# Nanobody mutants against an ABM domain-containing protein

The target is an ABM domain-containing protein from Actinomycetes.

Target sequence: MSPVIVVATISPKPGEEAAVRDAVLAAIPQVHAEPGCGKYALHEATGDSTDLVMIERWESMEALAAHGKAPALAELGKAIGNLLAAPLDVKTFTAVPAGDDDKGAV

Starting nanobody (VHH), numbered sequentially along the chain: QVQLQESGGGLVQAGGSLRLSCAASAAKRLVLLMGWYRQAPGKERAAAAAAYPNGETYAADSVKGRFTISRDNAKNTVYLQMNSLKPEDTAVYYCAAEVFTFYLQTYWGQGTQVTVSS

Structure prediction before any mutation:
């Protein structure tokens, strides 16, 4: 099974930034407990954007699919689904490993 | 709105071939698993073949070696090449796609009839 890298962009409505950020942070421990979760790490945009970016590693497409159907994401959707300015932007990638094992792959 | 459009079904003699296609209208949303389920008269819908966007594929034992699934990610389209068809392959074939809207949901096509005569 090939690991899958995910970059998910979360765009809060104006005025909802703190509520969205706090809800996402609250979901993280449960996501970290899901089978096949290798990374699930929240990032804030620098500069003027209020976008949040989740950078993730799942051990397989099956693990990512199971995450997509799991309670943590369902609960998060109920909490913040109406607070987003745009639908989630979710993209998947496979690594192109190079150089140092730690530095050349996520 | 997510919509699936299947095509390519029809009537064919045993031993023949058909190619199904299914295109998912998912705008910019991520589409994970795409594939085909089939339902013969009086039977439950069962998985036939599926493909993830990374090229991993799955096929039911009953169709391995005869059915080949392929996928064009740029078009969100999956193709099922069905060779060496048998009368027991007669079924309605439904395209299915897993799409990330807010979480992962499965969407279904309307179905396309495949009939294999003796």
């Amino acid at each position: 099974m090939s690991p899958v890298i995910v970059v998910a962009t979360i765009s809060p409505k104006p005025g909802e930034e703190a509520a969205v950020r706090d809800a996402v942070l609250a979901a993280i421990p449960q996501v970290h407990a899901e089978p096949g979760c290798g990374k699930y790490a929240l990032h804030e945009a620098t500069g003027d954007s209020t976008d949040l970016v989740m950078i993730e590693r799942w051990e397989s497409m099956e693990a990512l699919a199971a995450h997509g159907k799991a309670p943590a994401l369902a609960e998060l959707g109920k909490a913040i689904g109406n607070l987003l300015a745009a639908p989630l932007d979710v993209k998947t990638f496979t690594a192109v490993p190079a150089g140092d094992d730690d530095k050349g792959a996520v | 709105q997510v919509q699936l459009q299947e095509s390519g079904g029809g009537l064919v003699q045993a031993g023949g071939s058909l190619r199904l296609s299914c295109a998912a209208s998912a705008a910019k949303r991520l589409v994970l698993l795409m594939g085909w389920y089939r339902q013969a008269p009086g039977k439950e819908r069962a998985a036939a073949a599926a493909a993830y966007p990374n090229g991993e594929t799955y096929a039911a034992d009953s169709v391995k070696g005869r059915f080949t699934i392929s996928r064009d990610n740029a078009k969100n389209t999956v193709y099922l090449q069905m060779n060496s068809l048998k009368p027991e392959d007669t079924a309605v074939y439904y395209c299915a796609a897993e799409v990330f809207t807010f979480y992962l949901q499965t969407y279904w096509g309307q179905g396309t009839q495949v009939t294999v005569s003796s």

All structures and effects on binding described here are computed, and none has been measured in an experiment.

## CDR2 and CDR3 against the target's helices

The first mutant is Y52L+E56Y, in the binder's CDR2. Tyr52 rests against target Met61 and Glu62, while the binder's Glu56 sits near the like charge of Glu62. The result is a large predicted loss against the starting design, which remains the current lead. No reliable binding pose emerges, so contacts cannot show which mutation is responsible.

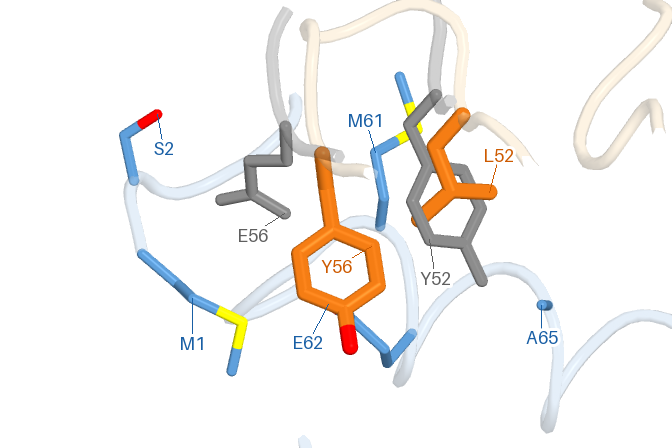
Y52L+E56Y near target Met61, Glu62 and Ala65, with old side chains in gray, new ones in orange and target residues in blue. Each close-up shows one of several predicted models, with close polar atoms joined by dashes; the text counts only contacts that most of the models share.

L104V changes a CDR3 leucine that lies against target Ala65, Gly68 and Lys69 and shares a backbone hydrogen bond with Gly68. It brings a predicted loss. Valine keeps the hydrogen bond but no longer reaches Ala65, so it is probably too short for this helix surface. A new contact between binder Phe100 and target Leu73 does not compensate.

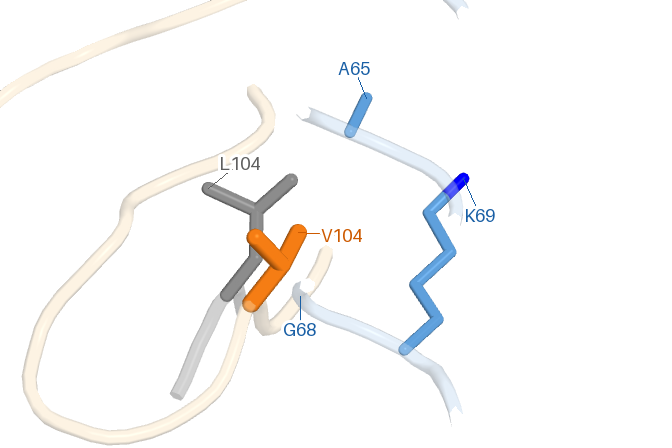
L104V beside target Ala65, Gly68 and Lys69.

F102I alters the CDR3 tip, where phenylalanine covers a nonpolar patch of target Leu76, Gly77, Ile80, Gly81, Leu84 and Leu88. A predicted gain follows, and this mutant becomes the current lead. Isoleucine keeps Leu76, Gly77, Ile80 and Leu84, while binder Tyr58 now leans on target Glu62 and binder Phe100 on target Leu64. The smaller hydrophobic side chain may let the rest of the binder settle closer.

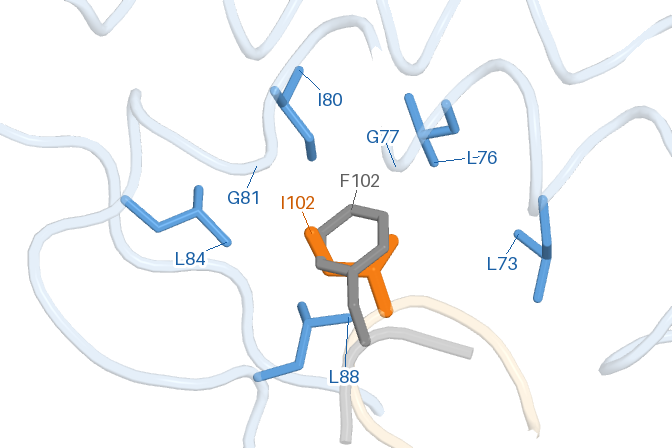
F102I among target Leu76, Gly77, Ile80, Gly81, Leu84 and Leu88.

N54F+L104T replaces a CDR2 asparagine that touches target Met61 and the leucine lying along target Ala65, Gly68 and Lys69. The predicted loss is large, and the binder cannot be placed with confidence. Crowding near Met61 or poorer cover from the short, polar threonine could be the cause, but the two are not separated.

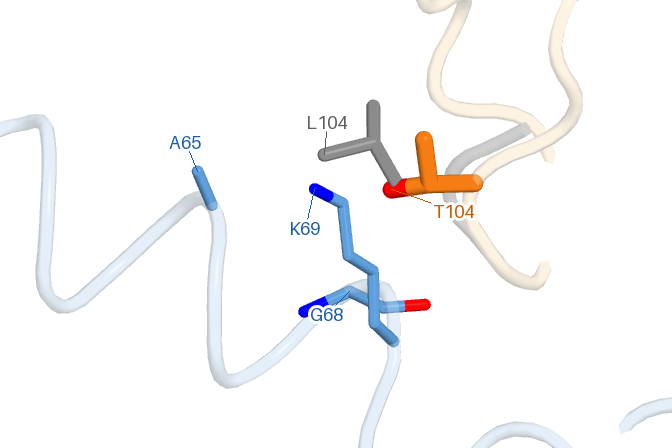
L104T next to target Ala65, Gly68 and Lys69.

L104P+T106G changes the same leucine along with binder Thr106, which only grazes target Lys69. This too gives a large predicted loss. The binder adopts another pose, with Pro104 against target Leu88 and Gly106 bonded to that residue backbone to backbone. Proline lacks a backbone NH and restricts the loop while glycine loosens it, so together they may disrupt the original pairing with target Gly68.

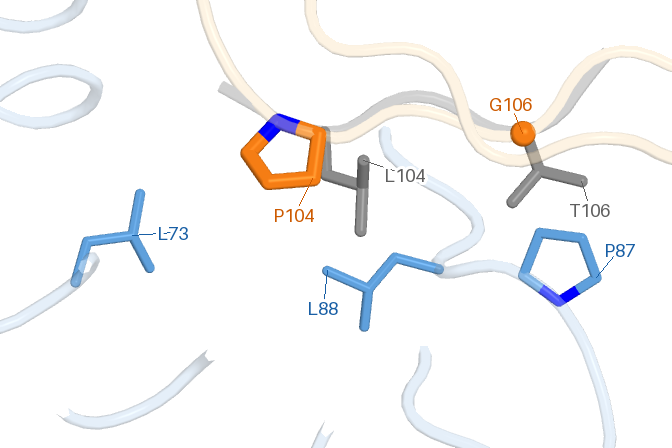
L104P+T106G near target Leu73, Pro87 and Leu88, with the old binder laid onto the new pose.

## Around the CDR3 tip

T101I swaps a CDR3 threonine that makes only glancing contact with target Leu88. Predicted binding is essentially unchanged, and the mutation is not kept. Isoleucine hardly reaches Leu88 either, which suggests that extra hydrophobic surface has little to bury against here.

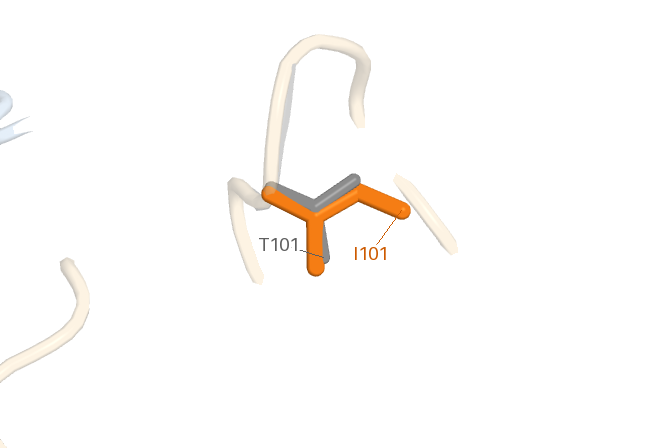
T101I, with no target residue close enough to be drawn.

Y58A+I102F removes the CDR2 tyrosine that touches and hydrogen-bonds to target Glu62, and restores phenylalanine where Ile102 meets target Leu76, Gly77, Ile80 and Leu84. The pair produces a predicted loss. Ala58 has no lasting contact, and Phe102 touches target Gly77, Leu84 and Leu88. Undoing F102I could be explanation enough, so the cost of Y58A is unknown.

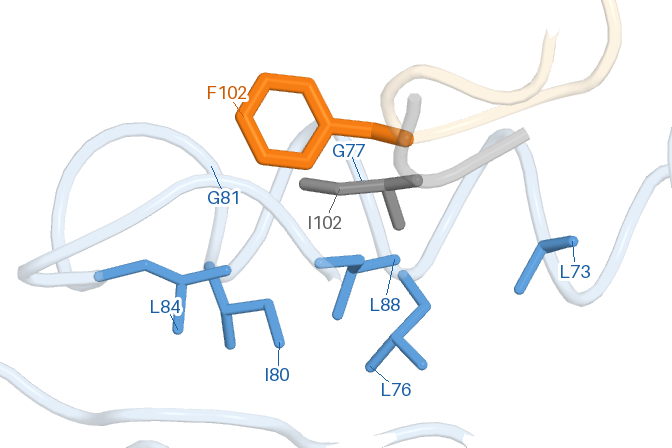
I102F among target Leu76, Gly77, Ile80, Leu84 and Leu88.

F100H changes the CDR3 ring that sits on target Leu64 and Gly68. A large predicted loss results. Histidine leaves both residues and touches target Val90 instead. Its smaller, more polar ring is probably a poor match for a leucine side chain and the flat helix surface at a glycine.

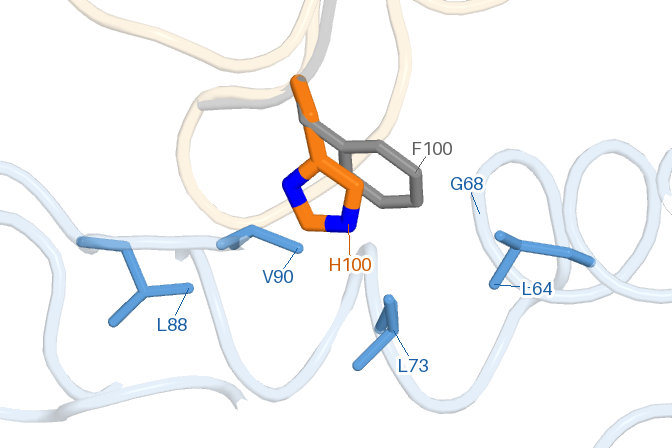
F100H with target Leu64, Gly68, Leu73, Leu88 and Val90.

## CDR2 and CDR1 around target Met61 and Glu62

Y52K puts lysine in place of the tyrosine covering target Met61 and Glu62. The mutant shows a large predicted loss. Lys52 forms a salt bridge with Glu62, but binder positions 52, 53 and 54 all lose Met61, and binder Leu32 loses target Leu64. An ion pair apparently cannot replace this nonpolar packing, even with binder Phe100 picking up target Leu73.

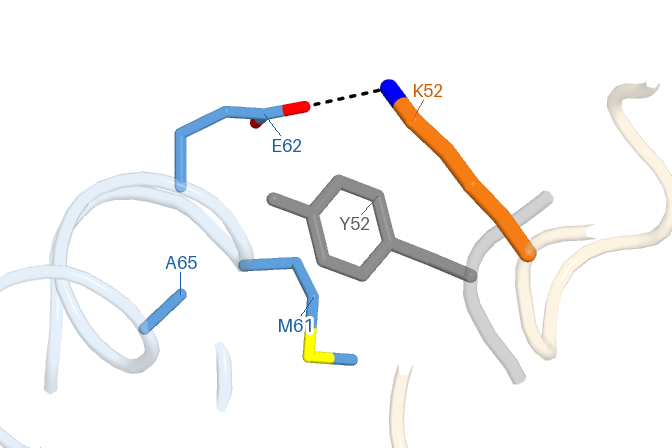
Y52K beside target Met61, Glu62 and Ala65.

Y58H exchanges the tyrosine that leans on target Glu62 and hydrogen-bonds to it. There is no clear predicted gain or loss, so the current lead keeps Tyr58. Histidine preserves the hydrogen bond without the packing, which suggests that this packing contributes little.

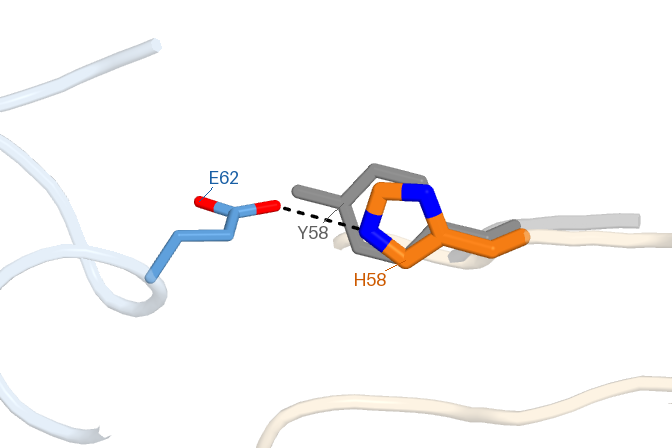
Y58H next to target Glu62.

L32F enlarges a CDR1 leucine in contact with target Leu64 and Ala65. The outcome is a predicted loss. Phenylalanine keeps both contacts and adds target Met61, while binder Tyr58 stops leaning on target Glu62. The contacts do not readily explain the result, though the ring may be too bulky for the site.

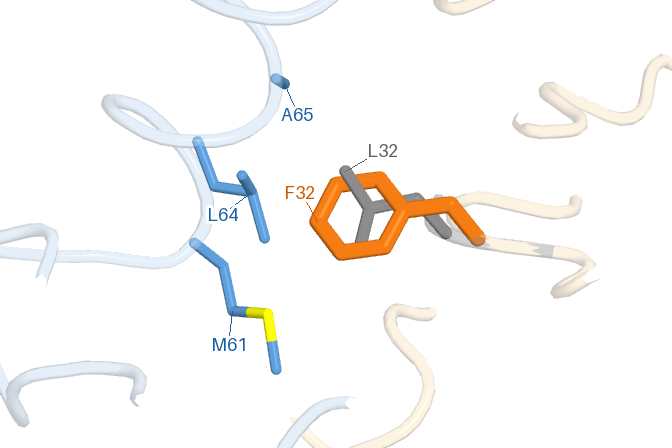
L32F against target Met61, Leu64 and Ala65.

## CDR3 positions 101 to 106 and the CDR2 tyrosines

T101D+I102P changes the threonine that skims target Leu88 and the isoleucine on target Leu76, Gly77, Ile80 and Leu84. Together they cause a predicted loss. Asp101 makes no stable contact, and Pro102 reaches only target Gly77 and Leu88. Poorer cover of the nonpolar patch is a plausible reason, although the added charge or a stiffer backbone could also matter.

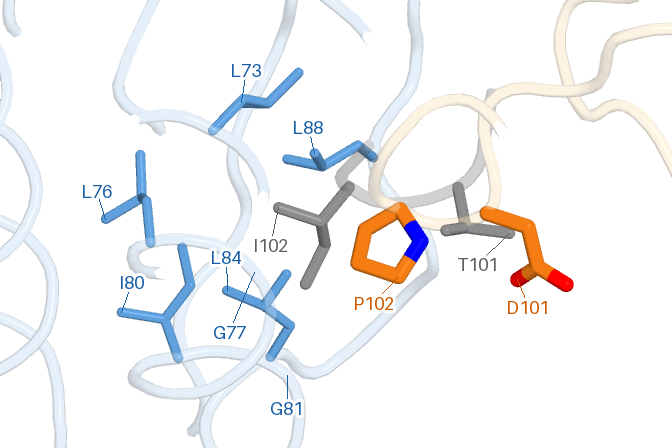
T101D+I102P near target Leu76, Gly77, Ile80, Leu84 and Leu88.

Y58F+Y103G removes the hydroxyl from the tyrosine bonded to target Glu62 and the whole CDR3 side chain that rests on target Leu73. Predicted binding holds about level, and neither mutation is carried forward. Phe58 merely brushes target Met1 and Glu62, as Gly103 does target Gly68 and Leu73. Unless opposite effects cancel, neither the hydrogen bond nor the ring at 103 seems essential.

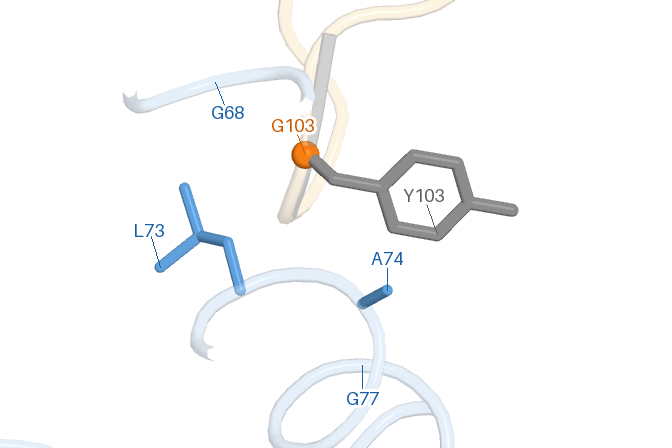
Y103G beside target Gly68, Leu73, Ala74 and Gly77.

I102L moves the branch point of the side chain that meets target Leu76, Gly77, Ile80 and Leu84. The predicted effect is neutral, and Ile102 stays. Leucine shifts to target Gly77, Gly81 and Leu88, so the patch seems to accept a medium aliphatic side chain in more than one arrangement.

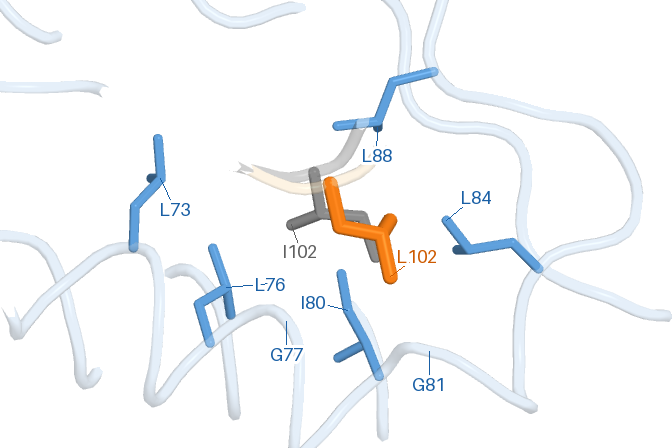
I102L among target Leu76, Gly77, Ile80, Gly81, Leu84 and Leu88.

Y103P substitutes proline for the tyrosine on target Leu73. Little changes in predicted binding, and the current lead stands. Pro103 touches target Ala74, while binder Phe100 and Ile102 take over Leu73. Phe100 also gains target Val90, and Ile102 gives up target Ile80 and Leu84. These exchanges may roughly balance.

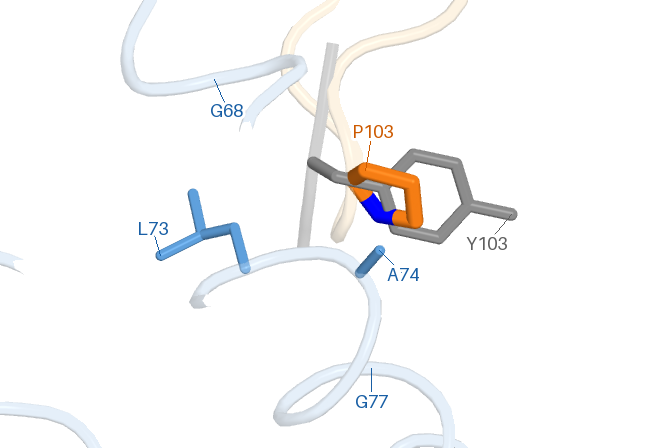
Y103P with target Gly68, Leu73, Ala74 and Gly77.

Y52Q+Y103T replaces two tyrosines, one on target Met61 and Glu62 and the other on target Leu73. A predicted loss follows. Gln52 retains only Met61, and Thr103 still touches Leu73. Because position 103 tolerates glycine and proline, the missing ring at 52 is the likelier cause, though this mutant does not isolate it.

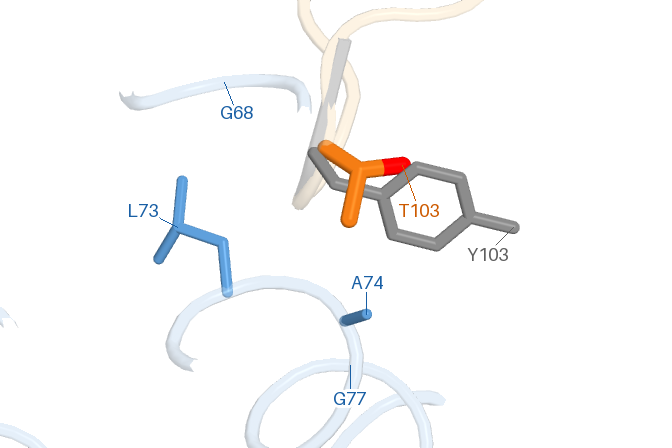
Y103T, from Y52Q+Y103T, near target Gly68, Leu73, Ala74 and Gly77.

Y103T+T106D changes the tyrosine on target Leu73 and the threonine at the edge of target Lys69. This pair yields a predicted gain and joins F102I in the current lead. Thr103 keeps Leu73, and Asp106 forms a salt bridge with Lys69, which also pairs with binder Glu98. The added charge pairing is a plausible reason, but neither mutation is tested alone.

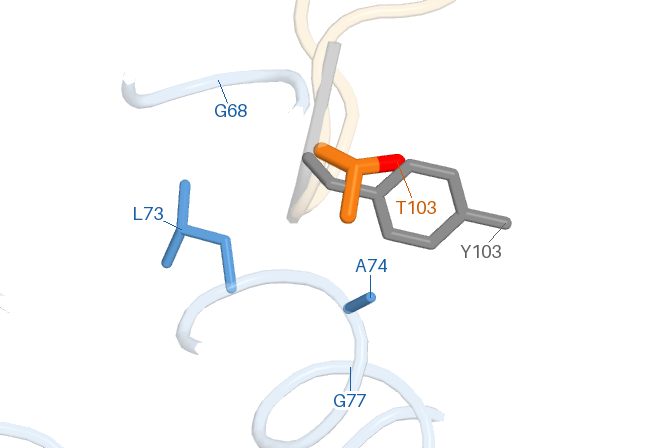
Y103T, from Y103T+T106D, near target Gly68, Leu73, Ala74 and Gly77.

I102Q puts an amide in place of the isoleucine, which in the current lead touches target Gly77, Ile80, Leu84 and Leu88. The change leads to a predicted loss. Glutamine keeps only Gly77, binder Phe100 slides from target Leu64 and Gly68 to Leu73, Leu88 and Val90, and binder Leu32 loses target Met61. A polar group probably seats poorly on the nonpolar patch, disturbing contacts beyond it.

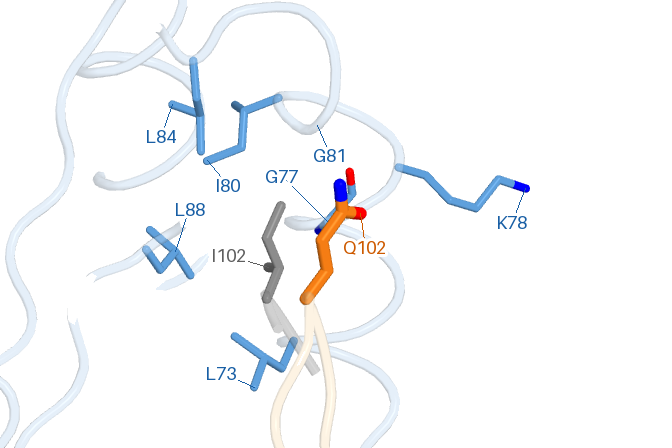
I102Q among target Gly77, Ile80, Leu84 and Leu88.

## The whole interface

The best design is F102I+Y103T+T106D, with a confidently modelled interface and a large predicted gain over the start.

Final sequence: QVQLQESGGGLVQAGGSLRLSCAASAAKRLVLLMGWYRQAPGKERAAAAAAYPNGETYAADSVKGRFTISRDNAKNTVYLQMNSLKPEDTAVYYCAAEVFTITLQDYWGQGTQVTVSS

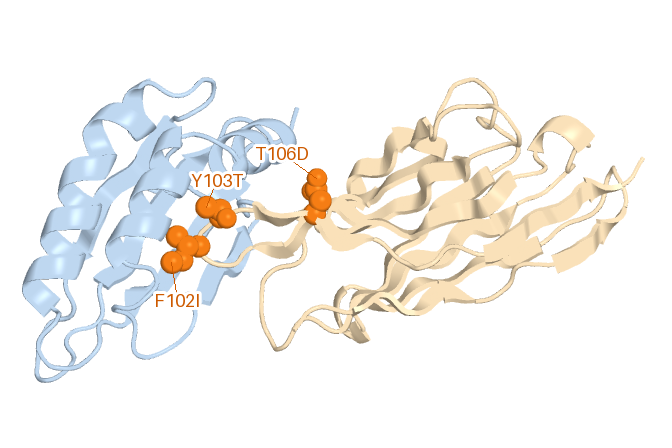
The final complex, with the target in pale blue, the binder in pale orange and the side chains of F102I+Y103T+T106D as orange spheres.

The predictions favor a binder that covers the target's helices with well-fitted nonpolar side chains. In CDR3, that means Phe100 on target Leu64 and Gly68, isoleucine or leucine at 102 on the patch around target Gly77, and Leu104 reaching target Ala65 while bonding to the Gly68 backbone. In the other loops, they favor Tyr52 on target Met61 and Glu62, and Leu32 on target Leu64 and Ala65. The best design also offers acidic Glu98 and Asp106 to target Lys69, and keeps the untested Leu30 on target Val90 and Thr92.

Binder positions 58, 101 and 103 appear more tolerant. The predictions argue against a polar residue at 100 or 102, phenylalanine at 32 or 102, a shorter side chain at 104, and trading the ring at 52 for a salt bridge.